Biochemist: The target is an FAD-binding domain-containing protein from the Terrabacteria group, perhaps one domain of it, and its binding site features an exposed arginine. The binder is a nanobody, and both chains are numbered sequentially from the first residue shown.

Target sequence: MRDVGLKRGRLYELMHGGRGLLLDQTGRLSVAGWADRVDHVVDESRELDVPAVLLRPDGHVAWVGEDQQDLRVLLPKWFGAAVS

Starting nanobody: QVQLVESGGGVVQAGGSLRLSCAASGSGFRILLMAWYRQAPGNVRRLVAAINEDNEPVNYEDSVRGRFTISRDNAENTVSLQMNSLKPEDTAIYYCNVIAVDLGTGNLYSSWGQGTQVTVSS

Here is the predicted structure of the unmutated complex.
């Protein structure tokens, strides 16, 4: 059994850039429109055994879920308007 | 590593109330999210409610909105689910879940309780 790994190791190291983080175990979500502000990490190992978690730049959880439309409604709240 | 113990399940008539509780124990972790999931017979396990470190609920399943309230006591590492106006369709095994950071490695992981049965009779 292994912990869910982030590409660069510790959570704090990934969050230093002032960016949000979507930890996506579904492989079906998109942060298109916010990719300049939100990193998207797909981890299909399912070690968290939850569908997806959106983290704010301060490391606090803003959302958990699996519905793309819910995520699109939520992203502007924390990260501003999409970039088209 | 975190250990979770649920309590508060039982049998109740429709329209009644129950309060579920889950205590997290152990050391070497920081809990980012506490949540309740439920699994009805023949169905997949689904998120019911989740709450973050700031005691801000971050999701409720639509069918429970306005009836269930998630709350968290960070000093006791305890999450609760107050369930009001219960309906037969709320019958399920309810599972406590956390997402935590292992302070030694910095990696995220999740943990689950053993589940507590809630049965709402009509």
């Amino acid at each position: 059994m292994r912990d869910v790994g982030l590409k660069r190791g510790r959570l704090y190291e990934l969050m230093h850039g002032g960016r949000g983080l979507l930890l996506d175990q579904t492989g079906r979500l998109s942060v298109a429109g916010w990719a300049d502000r939100v990193d998207h990490v797909v981890d299909e190992s399912r070690e968290l055994d939850v569908p997806a978690v959106l983290l704010r730049p301060d490391g606090h959880v803003a959302w958990v879920g699996e519905d793309q439309q819910d995520l699109r409604v939520l992203l502007p709240k924390w990260f501003g308007a999409a970039v088209s | 590593q975190v250990q979770l113990v649920e309590s508060g399940g039982g049998v109740v008539q429709a329209g009644g109330s129950l309060r579920l509780s889950c205590a997290a124990s152990g050391s070497g972790f920081r809990i980012l999210l506490m949540a309740w999931y439920r699994q009805a017979p023949g169905n997949v396990r689904r998120l019911v409610a989740a709450i973050n470190e700031d005691n801000e609920p971050v999701n409720y399943e639509d069918s429970v909105r306005g009836r269930f309230t998630i709350s968290r006591d960070n000093a006791e590492n305890t999450v609760s689910l107050q369930m009001n106006s219960l309906k037969p369709e709320d019958t399920a095994i309810y599972y406590c879940n956390v997402i935590a950071v292992d302070l030694g490695t910095g990696n995220l992981y999740s943990s689950w309780g053993q589940g507590t049965q809630v049965t709402v009779s009509s």

How does the starting design handle that arginine, Arg56 of the target?

Structural biologist: With two acids from CDR2: binder Asp54 and Glu56 both form salt bridges to it, and Asp54 also hydrogen-bonds to target His60. Nearby, binder Leu33, Asn52 and Val58 line a greasy strand running from target Val61 to Val64, while CDR3 and Trp112 cover target Leu48 to Val50. All of this is computed, structures and binding effects alike; nothing here is a measurement.

Biochemist: Take a design with Asn52Phe in CDR2 and Ser110Arg in CDR3. Asn52 hydrogen-bonds to the backbone of target Val61 and packs against it; Ser110 does the same at target Leu48. What happens?

Structural biologist: Predicted binding is strongly reduced, so the parent stays. The model finds no trustworthy placement for either new side chain, so there are no new contacts to read. Both replacements are much bulkier, which may be the difficulty, but the pair can't be separated.

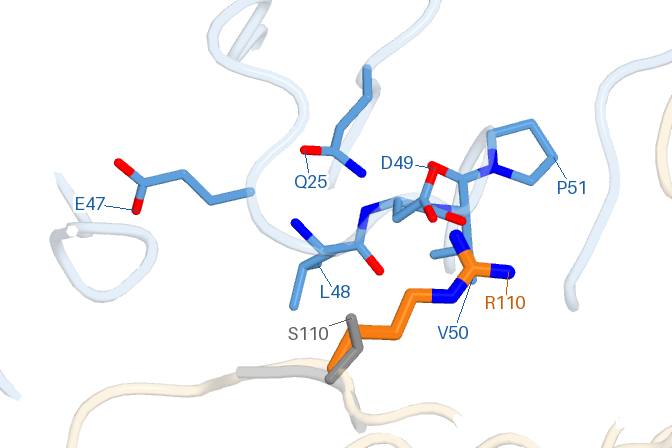
Binder Ser110Arg laid onto the earlier design's pose, with the old side chain gray, the new one orange, and target residues, including Leu48 and Asp49, blue. Dashes in these pictures mark polar contacts in a single prediction; some don't hold up in repeat predictions, and the text doesn't count them.

Biochemist: What about Asn52Leu with Leu108Ser? Asn52 has the same Val61 contacts, and Leu108, in CDR3, lightly touches target Val4, Leu11, Leu23 and Leu48.

Structural biologist: Another large predicted loss, and the parent is kept. Again the pose is too uncertain to yield contacts. Leucine can't make asparagine's side-chain hydrogen bond, and serine is a poor match for greasy neighbors; either could contribute.

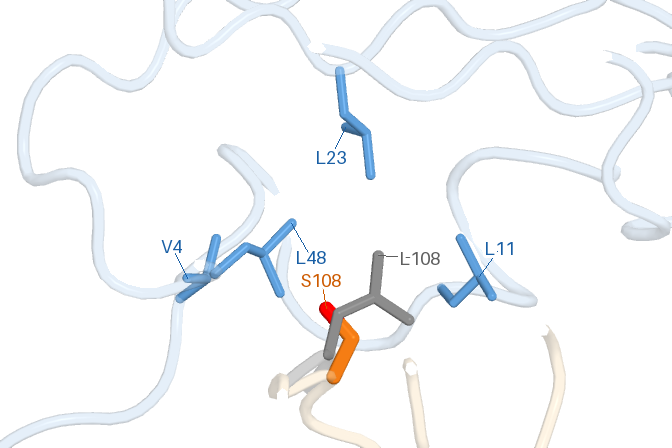
Binder Leu108Ser laid onto the earlier design's pose, near target Val4, Leu11, Leu23 and Leu48.

Biochemist: Now two CDR3 substitutions, Val101Leu and Asn107Arg. Val101 only grazes target Leu11, and Asn107 grazes Asp3, Val4, Gly5 and Gly9.

Structural biologist: Predicted binding is improved, and this design becomes the parent. Leu101 now packs against target Leu11, while Arg107 lies lightly against Arg8, Gly9 and Arg10. Binder Asp54 also gains packing on His60. The larger leucine probably fills more greasy space, though the two changes aren't tested apart.

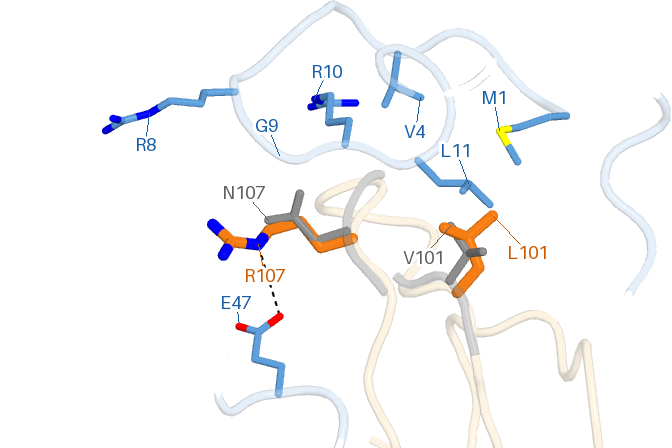
Binder Val101Leu and Asn107Arg, with target residues including Arg8, Arg10, Leu11 and Glu47.

Biochemist: Back in CDR2, consider Asn52Met with Glu56Gln. Asn52 holds the Val61 backbone, and Glu56 is one of the acids on Arg56.

Structural biologist: Predicted binding is reduced, and the parent stands. Met52 packs on target Arg56, Ala62 and Trp78, and Gln56 hydrogen-bonds to Lys77. Yet Asp54 loses its contacts with Arg56 and His60 as well. Neutral glutamine can't form a salt bridge, so weaker charge pairing with Arg56 is a likely factor.

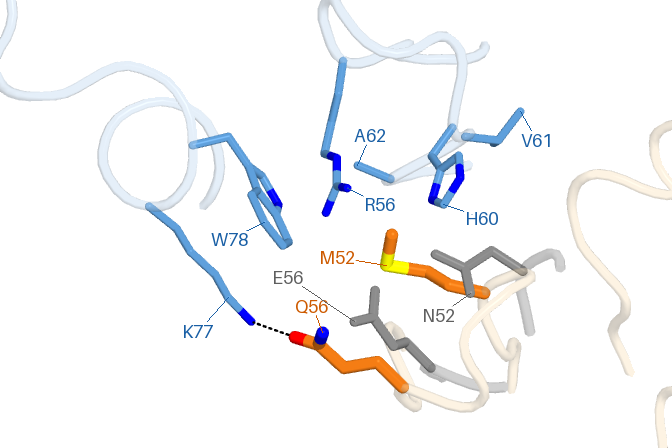
Binder Asn52Met and Glu56Gln, with target residues including Arg56, Val61, Lys77 and Trp78.

Biochemist: Then Leu33Ile in CDR1 with Glu53Val in CDR2. Leu33 packs on target Val61 and Val64; Glu53 packs on His60.

Structural biologist: The predicted loss is large, so the parent remains. Ile33 keeps both valine contacts, but Val53 has no steady partner. Asn52 loses its packing on Val61, and Asp54 its packing on His60. Loss of contact around His60 may matter, though the pairing leaves the cause open.

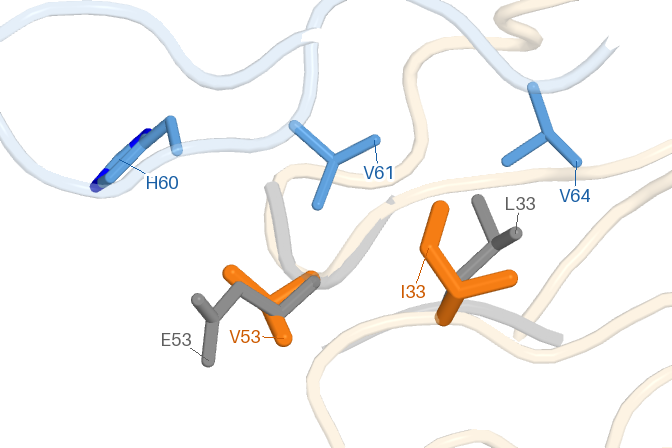
Binder Leu33Ile and Glu53Val, with target His60, Val61 and Val64.

Biochemist: Try aromatics: Leu32Phe in CDR1 and Leu101Phe in CDR3. Leu32 brushes target Gly59 and Val61, while Leu101 packs on Leu11.

Structural biologist: Predicted binding drops sharply, and the parent is unchanged. Both phenylalanines pack on target Leu11, but binder Glu53 lets go of His60. The contacts don't really explain so large a drop; the added bulk may cost more than it returns.

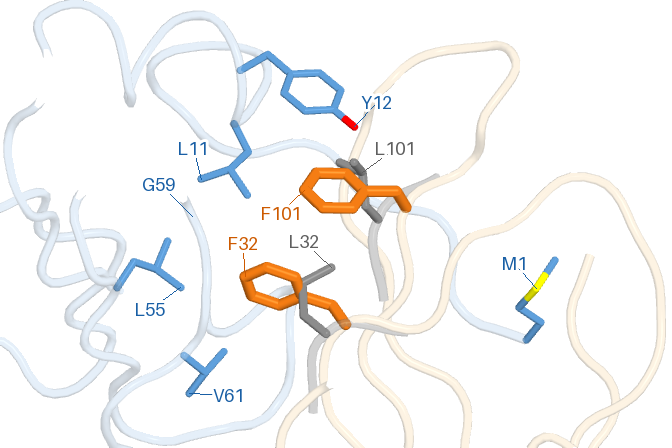
Binder Leu32Phe and Leu101Phe, with target residues including Leu11, Tyr12, Gly59 and Val61.

Biochemist: Next, Val58Pro in CDR2 and Ile99Met in CDR3. Val58 packs on target Val61, Ala62 and Trp63, and Ile99 on Val50.

Structural biologist: This is a large predicted loss, and the parent holds. No reliable pose emerges, so the new contacts are unknown. Proline restricts the backbone, which could disturb CDR2, but methionine's share can't be ruled out.

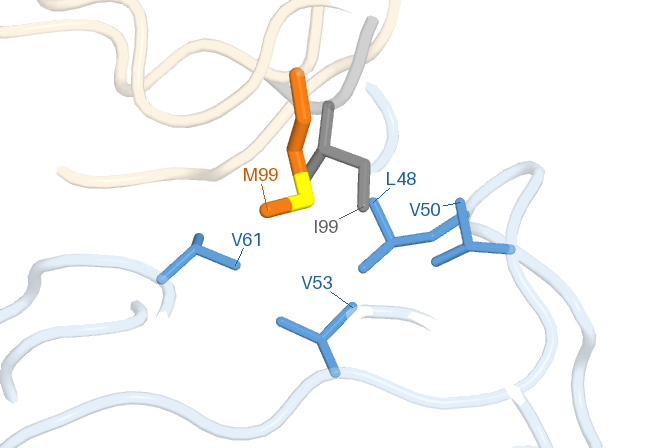
Binder Ile99Met laid onto the earlier design's pose, with target Leu48, Val50, Val53 and Val61.

Biochemist: In CDR1, pair Arg30His with Leu33Ala. Arg30 grazes target Gly59 and His60; Leu33 packs on Val61 and Val64.

Structural biologist: Predicted binding is improved, giving a new parent. His30 has no steady contact, and Ala33 keeps only Val61. Elsewhere, Ala50 now packs on Val64, and Asn59 packs on Trp63 and hydrogen-bonds to Asp70, while Ile99 loses Val50 and Trp112 its packing on Asp49. The smaller alanine may make room for neighbors, but histidine's part isn't isolated.

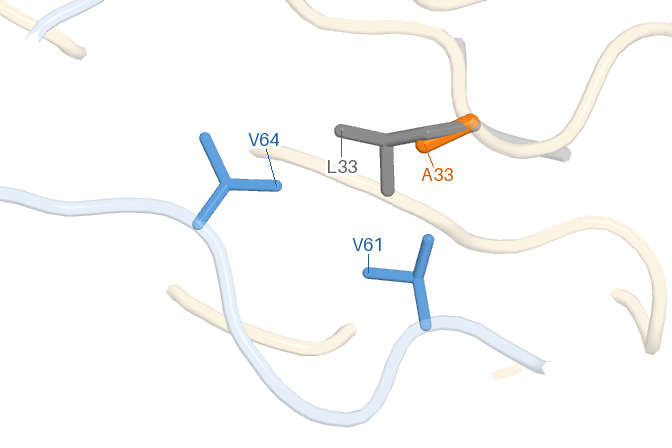
Binder Leu33Ala, with target Val61 and Val64.

Biochemist: From that parent, Leu32Thr and Val58Ile. Leu32 now packs on target Val61, and Val58 on Ala62 and Trp63.

Structural biologist: A large predicted loss; the parent stays. Thr32 barely reaches Val61, and Ile58 keeps Trp63 but not Ala62. Glu53 gains a hydrogen bond to His60 and Leu108 packs on Leu55, but Asn52 loses Val61 entirely and Ala50 loses Val64. Isoleucine's extra bulk may unsettle this tight strand contact.

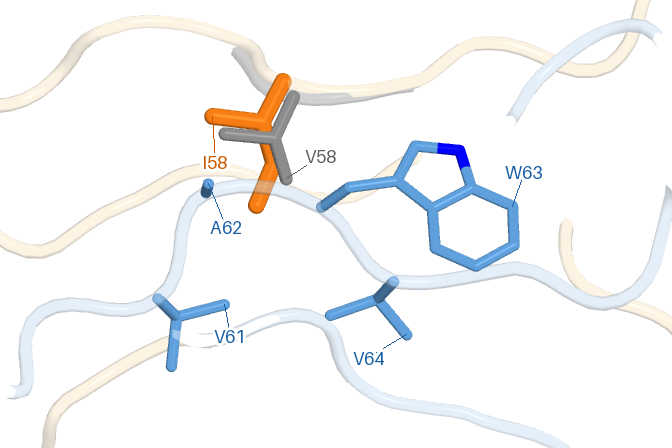
Binder Val58Ile, with target Val61, Ala62, Trp63 and Val64.

Biochemist: And Val58Met with Gly106Tyr? Val58 has the same contacts, and Gly106, in CDR3, skims target Leu6, Lys7, Arg8 and Leu11.

Structural biologist: Predicted binding is reduced, and the parent is retained. Met58 packs on Val61, Ala62 and Val64, Tyr106 on Arg8 and Tyr12, and Glu53 and Ile99 pick up His60 and Val50. Against that, Asn52 again loses Val61 and Ala50 loses Val64. New contacts apparently don't compensate, perhaps because the larger side chains displace their neighbors.

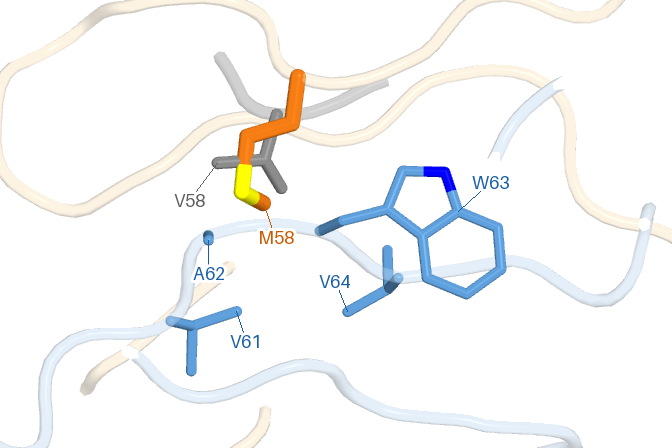
Binder Val58Met, with target Val61, Ala62, Trp63 and Val64.

Biochemist: Now a charge test: Asp54Met and Ser110Glu. Asp54 has its salt bridge to target Arg56 and contacts with His60; Ser110 now hydrogen-bonds to the backbone of Asp49.

Structural biologist: Predicted binding falls a long way, and the parent survives. Met54 still packs on His60 but abandons the salt bridge. Glu110 keeps the backbone hydrogen bond and packs on Leu48 and Asp49, yet sits close to Asp49's like charge. Losing one attraction and adding a repulsion plausibly both hurt.

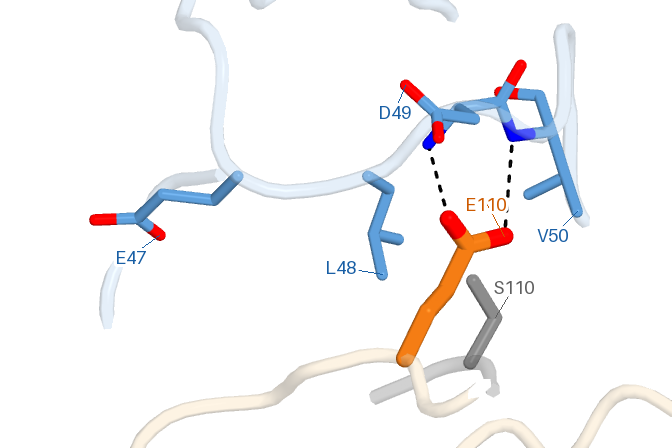
Binder Ser110Glu, with target Glu47, Leu48, Asp49 and Val50.

Biochemist: Glu53Phe with Asn97Gln, then. Glu53 packs on target His60, and Asn97, in CDR3, just touches Val50.

Structural biologist: Predicted binding is reduced, so the parent is kept. Gln97 gains a hydrogen bond to the backbone of Asp49, but Phe53 finds no steady partner. Ile99, Arg107 and Leu108 gain packing, whereas Leu32 loses Val61 and Asn59 loses Asp70. The missing His60 contact is one possible reason.

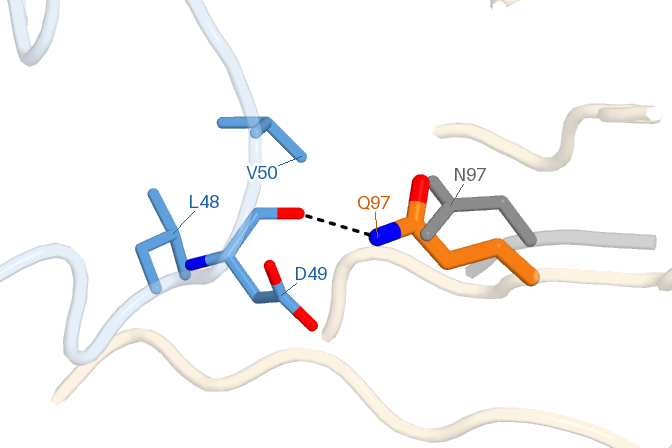
Binder Asn97Gln, with target Leu48, Asp49 and Val50.

Biochemist: Revisit CDR3 with Leu101Val and Arg107Phe. Leu101 now only grazes target Leu11 and Tyr12, while Arg107 has a salt bridge with Glu47.

Structural biologist: Predicted binding is essentially unchanged, so the parent stays. Val101 still grazes Leu11, Phe107 packs on target Arg10, and Leu32 loses its packing on Val61. The model seems to put little net value on the Glu47 salt bridge, perhaps because phenylalanine's packing offsets it.

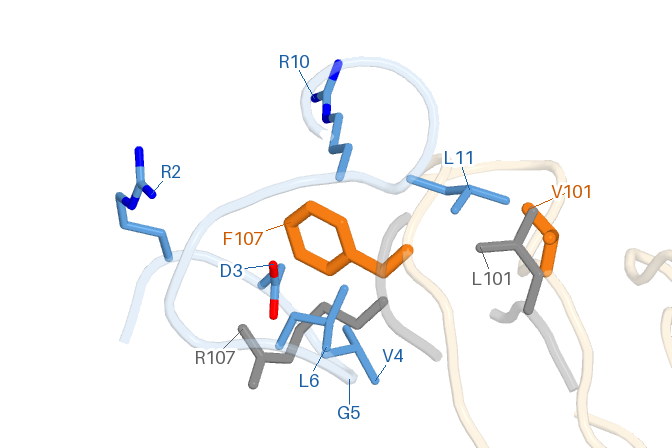
Binder Leu101Val and Arg107Phe, with target residues including Val4, Leu6, Arg10 and Leu11.

Biochemist: How about Leu32Tyr and Ile99Thr? Leu32 packs on target Val61, and Ile99 on Val53.

Structural biologist: There is a predicted loss, and the parent remains. Tyr32 packs on Leu11 and Val61, and binder Tyr37 gains Val50, but Thr99 barely touches Leu48 and Val53, and Asn59 loses Asp70. Threonine is more polar than isoleucine, a likely handicap beside those greasy residues.

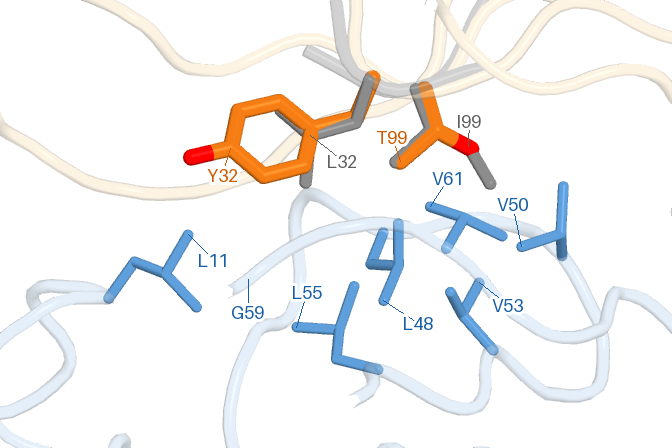
Binder Leu32Tyr and Ile99Thr, with target residues including Leu11, Leu48, Val53 and Val61.

Biochemist: Glu56Trp and Leu108Glu next. Glu56 is salt-bridged to target Arg56; Leu108 lightly touches Leu23, Glu47 and Leu55.

Structural biologist: The predicted loss is large, and the parent is unchanged. Trp56 has no steady contact, and Glu108 only grazes Leu11, Leu23, Glu47 and Leu48. Leu32 and Asn59 lose contacts too. One substitution removes a charge that suits Arg56; the other puts a charge among leucines.

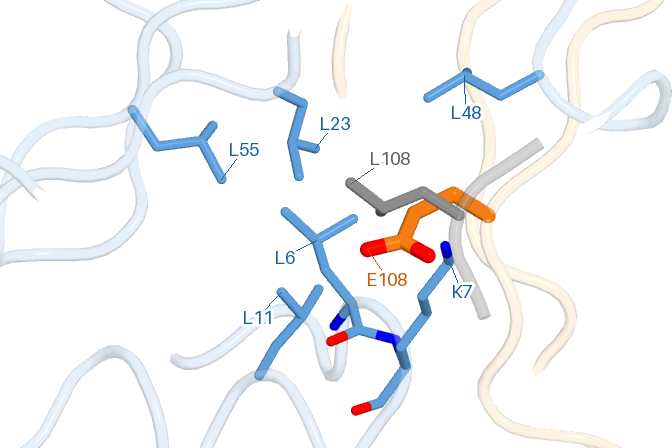
Binder Leu108Glu, with target residues including Leu11, Leu23, Leu48 and Leu55.

Biochemist: And Leu32Lys with Arg107Gly? Leu32 packs on target Val61, and Arg107 pairs with Glu47.

Structural biologist: Predicted binding is about the same, so the parent is not replaced. Lys32 hydrogen-bonds to the backbone of Gly59, Gly107 touches nothing steadily, and Asn59 loses Asp70. Lysine's new bond may offset what is lost, but the pair doesn't reveal each share.

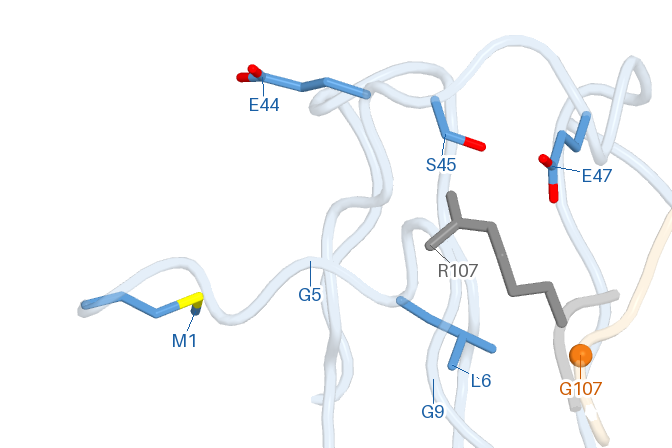
Binder Arg107Gly, with target residues including Met1, Leu6, Gly9 and Glu47.

Biochemist: Which design stands at the end, then?

Structural biologist: The one carrying Arg30His, Leu33Ala, Val101Leu and Asn107Arg, with a large predicted gain over the start and a confidently modelled interface.

Final nanobody: QVQLVESGGGVVQAGGSLRLSCAASGSGFHILAMAWYRQAPGNVRRLVAAINEDNEPVNYEDSVRGRFTISRDNAENTVSLQMNSLKPEDTAIYYCNVIALDLGTGRLYSSWGQGTQVTVSS

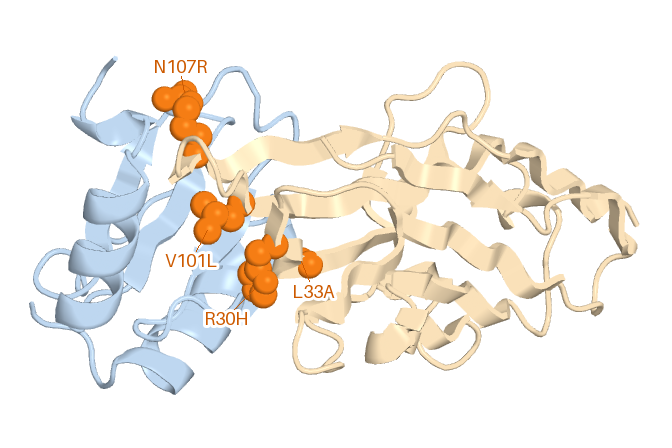
The whole final complex, target pale blue and binder pale orange, with the side chains that differ from the start as orange spheres.

Biochemist: So what does this target want from a binder?

Structural biologist: The predictions favor acids at binder positions 54 and 56 facing target Arg56, and glutamate at 53 beside His60. They favor asparagine at 52, holding the Val61 backbone, and compact valine at 58 against Ala62 and Trp63. Alanine at 33 looks suitable, judged together with His30. In CDR3, greasy residues at 99 and 108 and small serine at 110 are the safer choices.

Biochemist: Where is there freedom, and what should one avoid?

Structural biologist: Position 107 looks tolerant: arginine, phenylalanine and glycine score alike, each tested with a partner change. Position 101 accepts leucine or valine, and 32 may accept lysine. Best avoided are neutral replacements opposite Arg56, extra negative charge near Asp49, polar or charged groups among the leucines, and bulk at 52 or 58. Nearly every lesson comes from paired substitutions, so each is a lean, not a proof.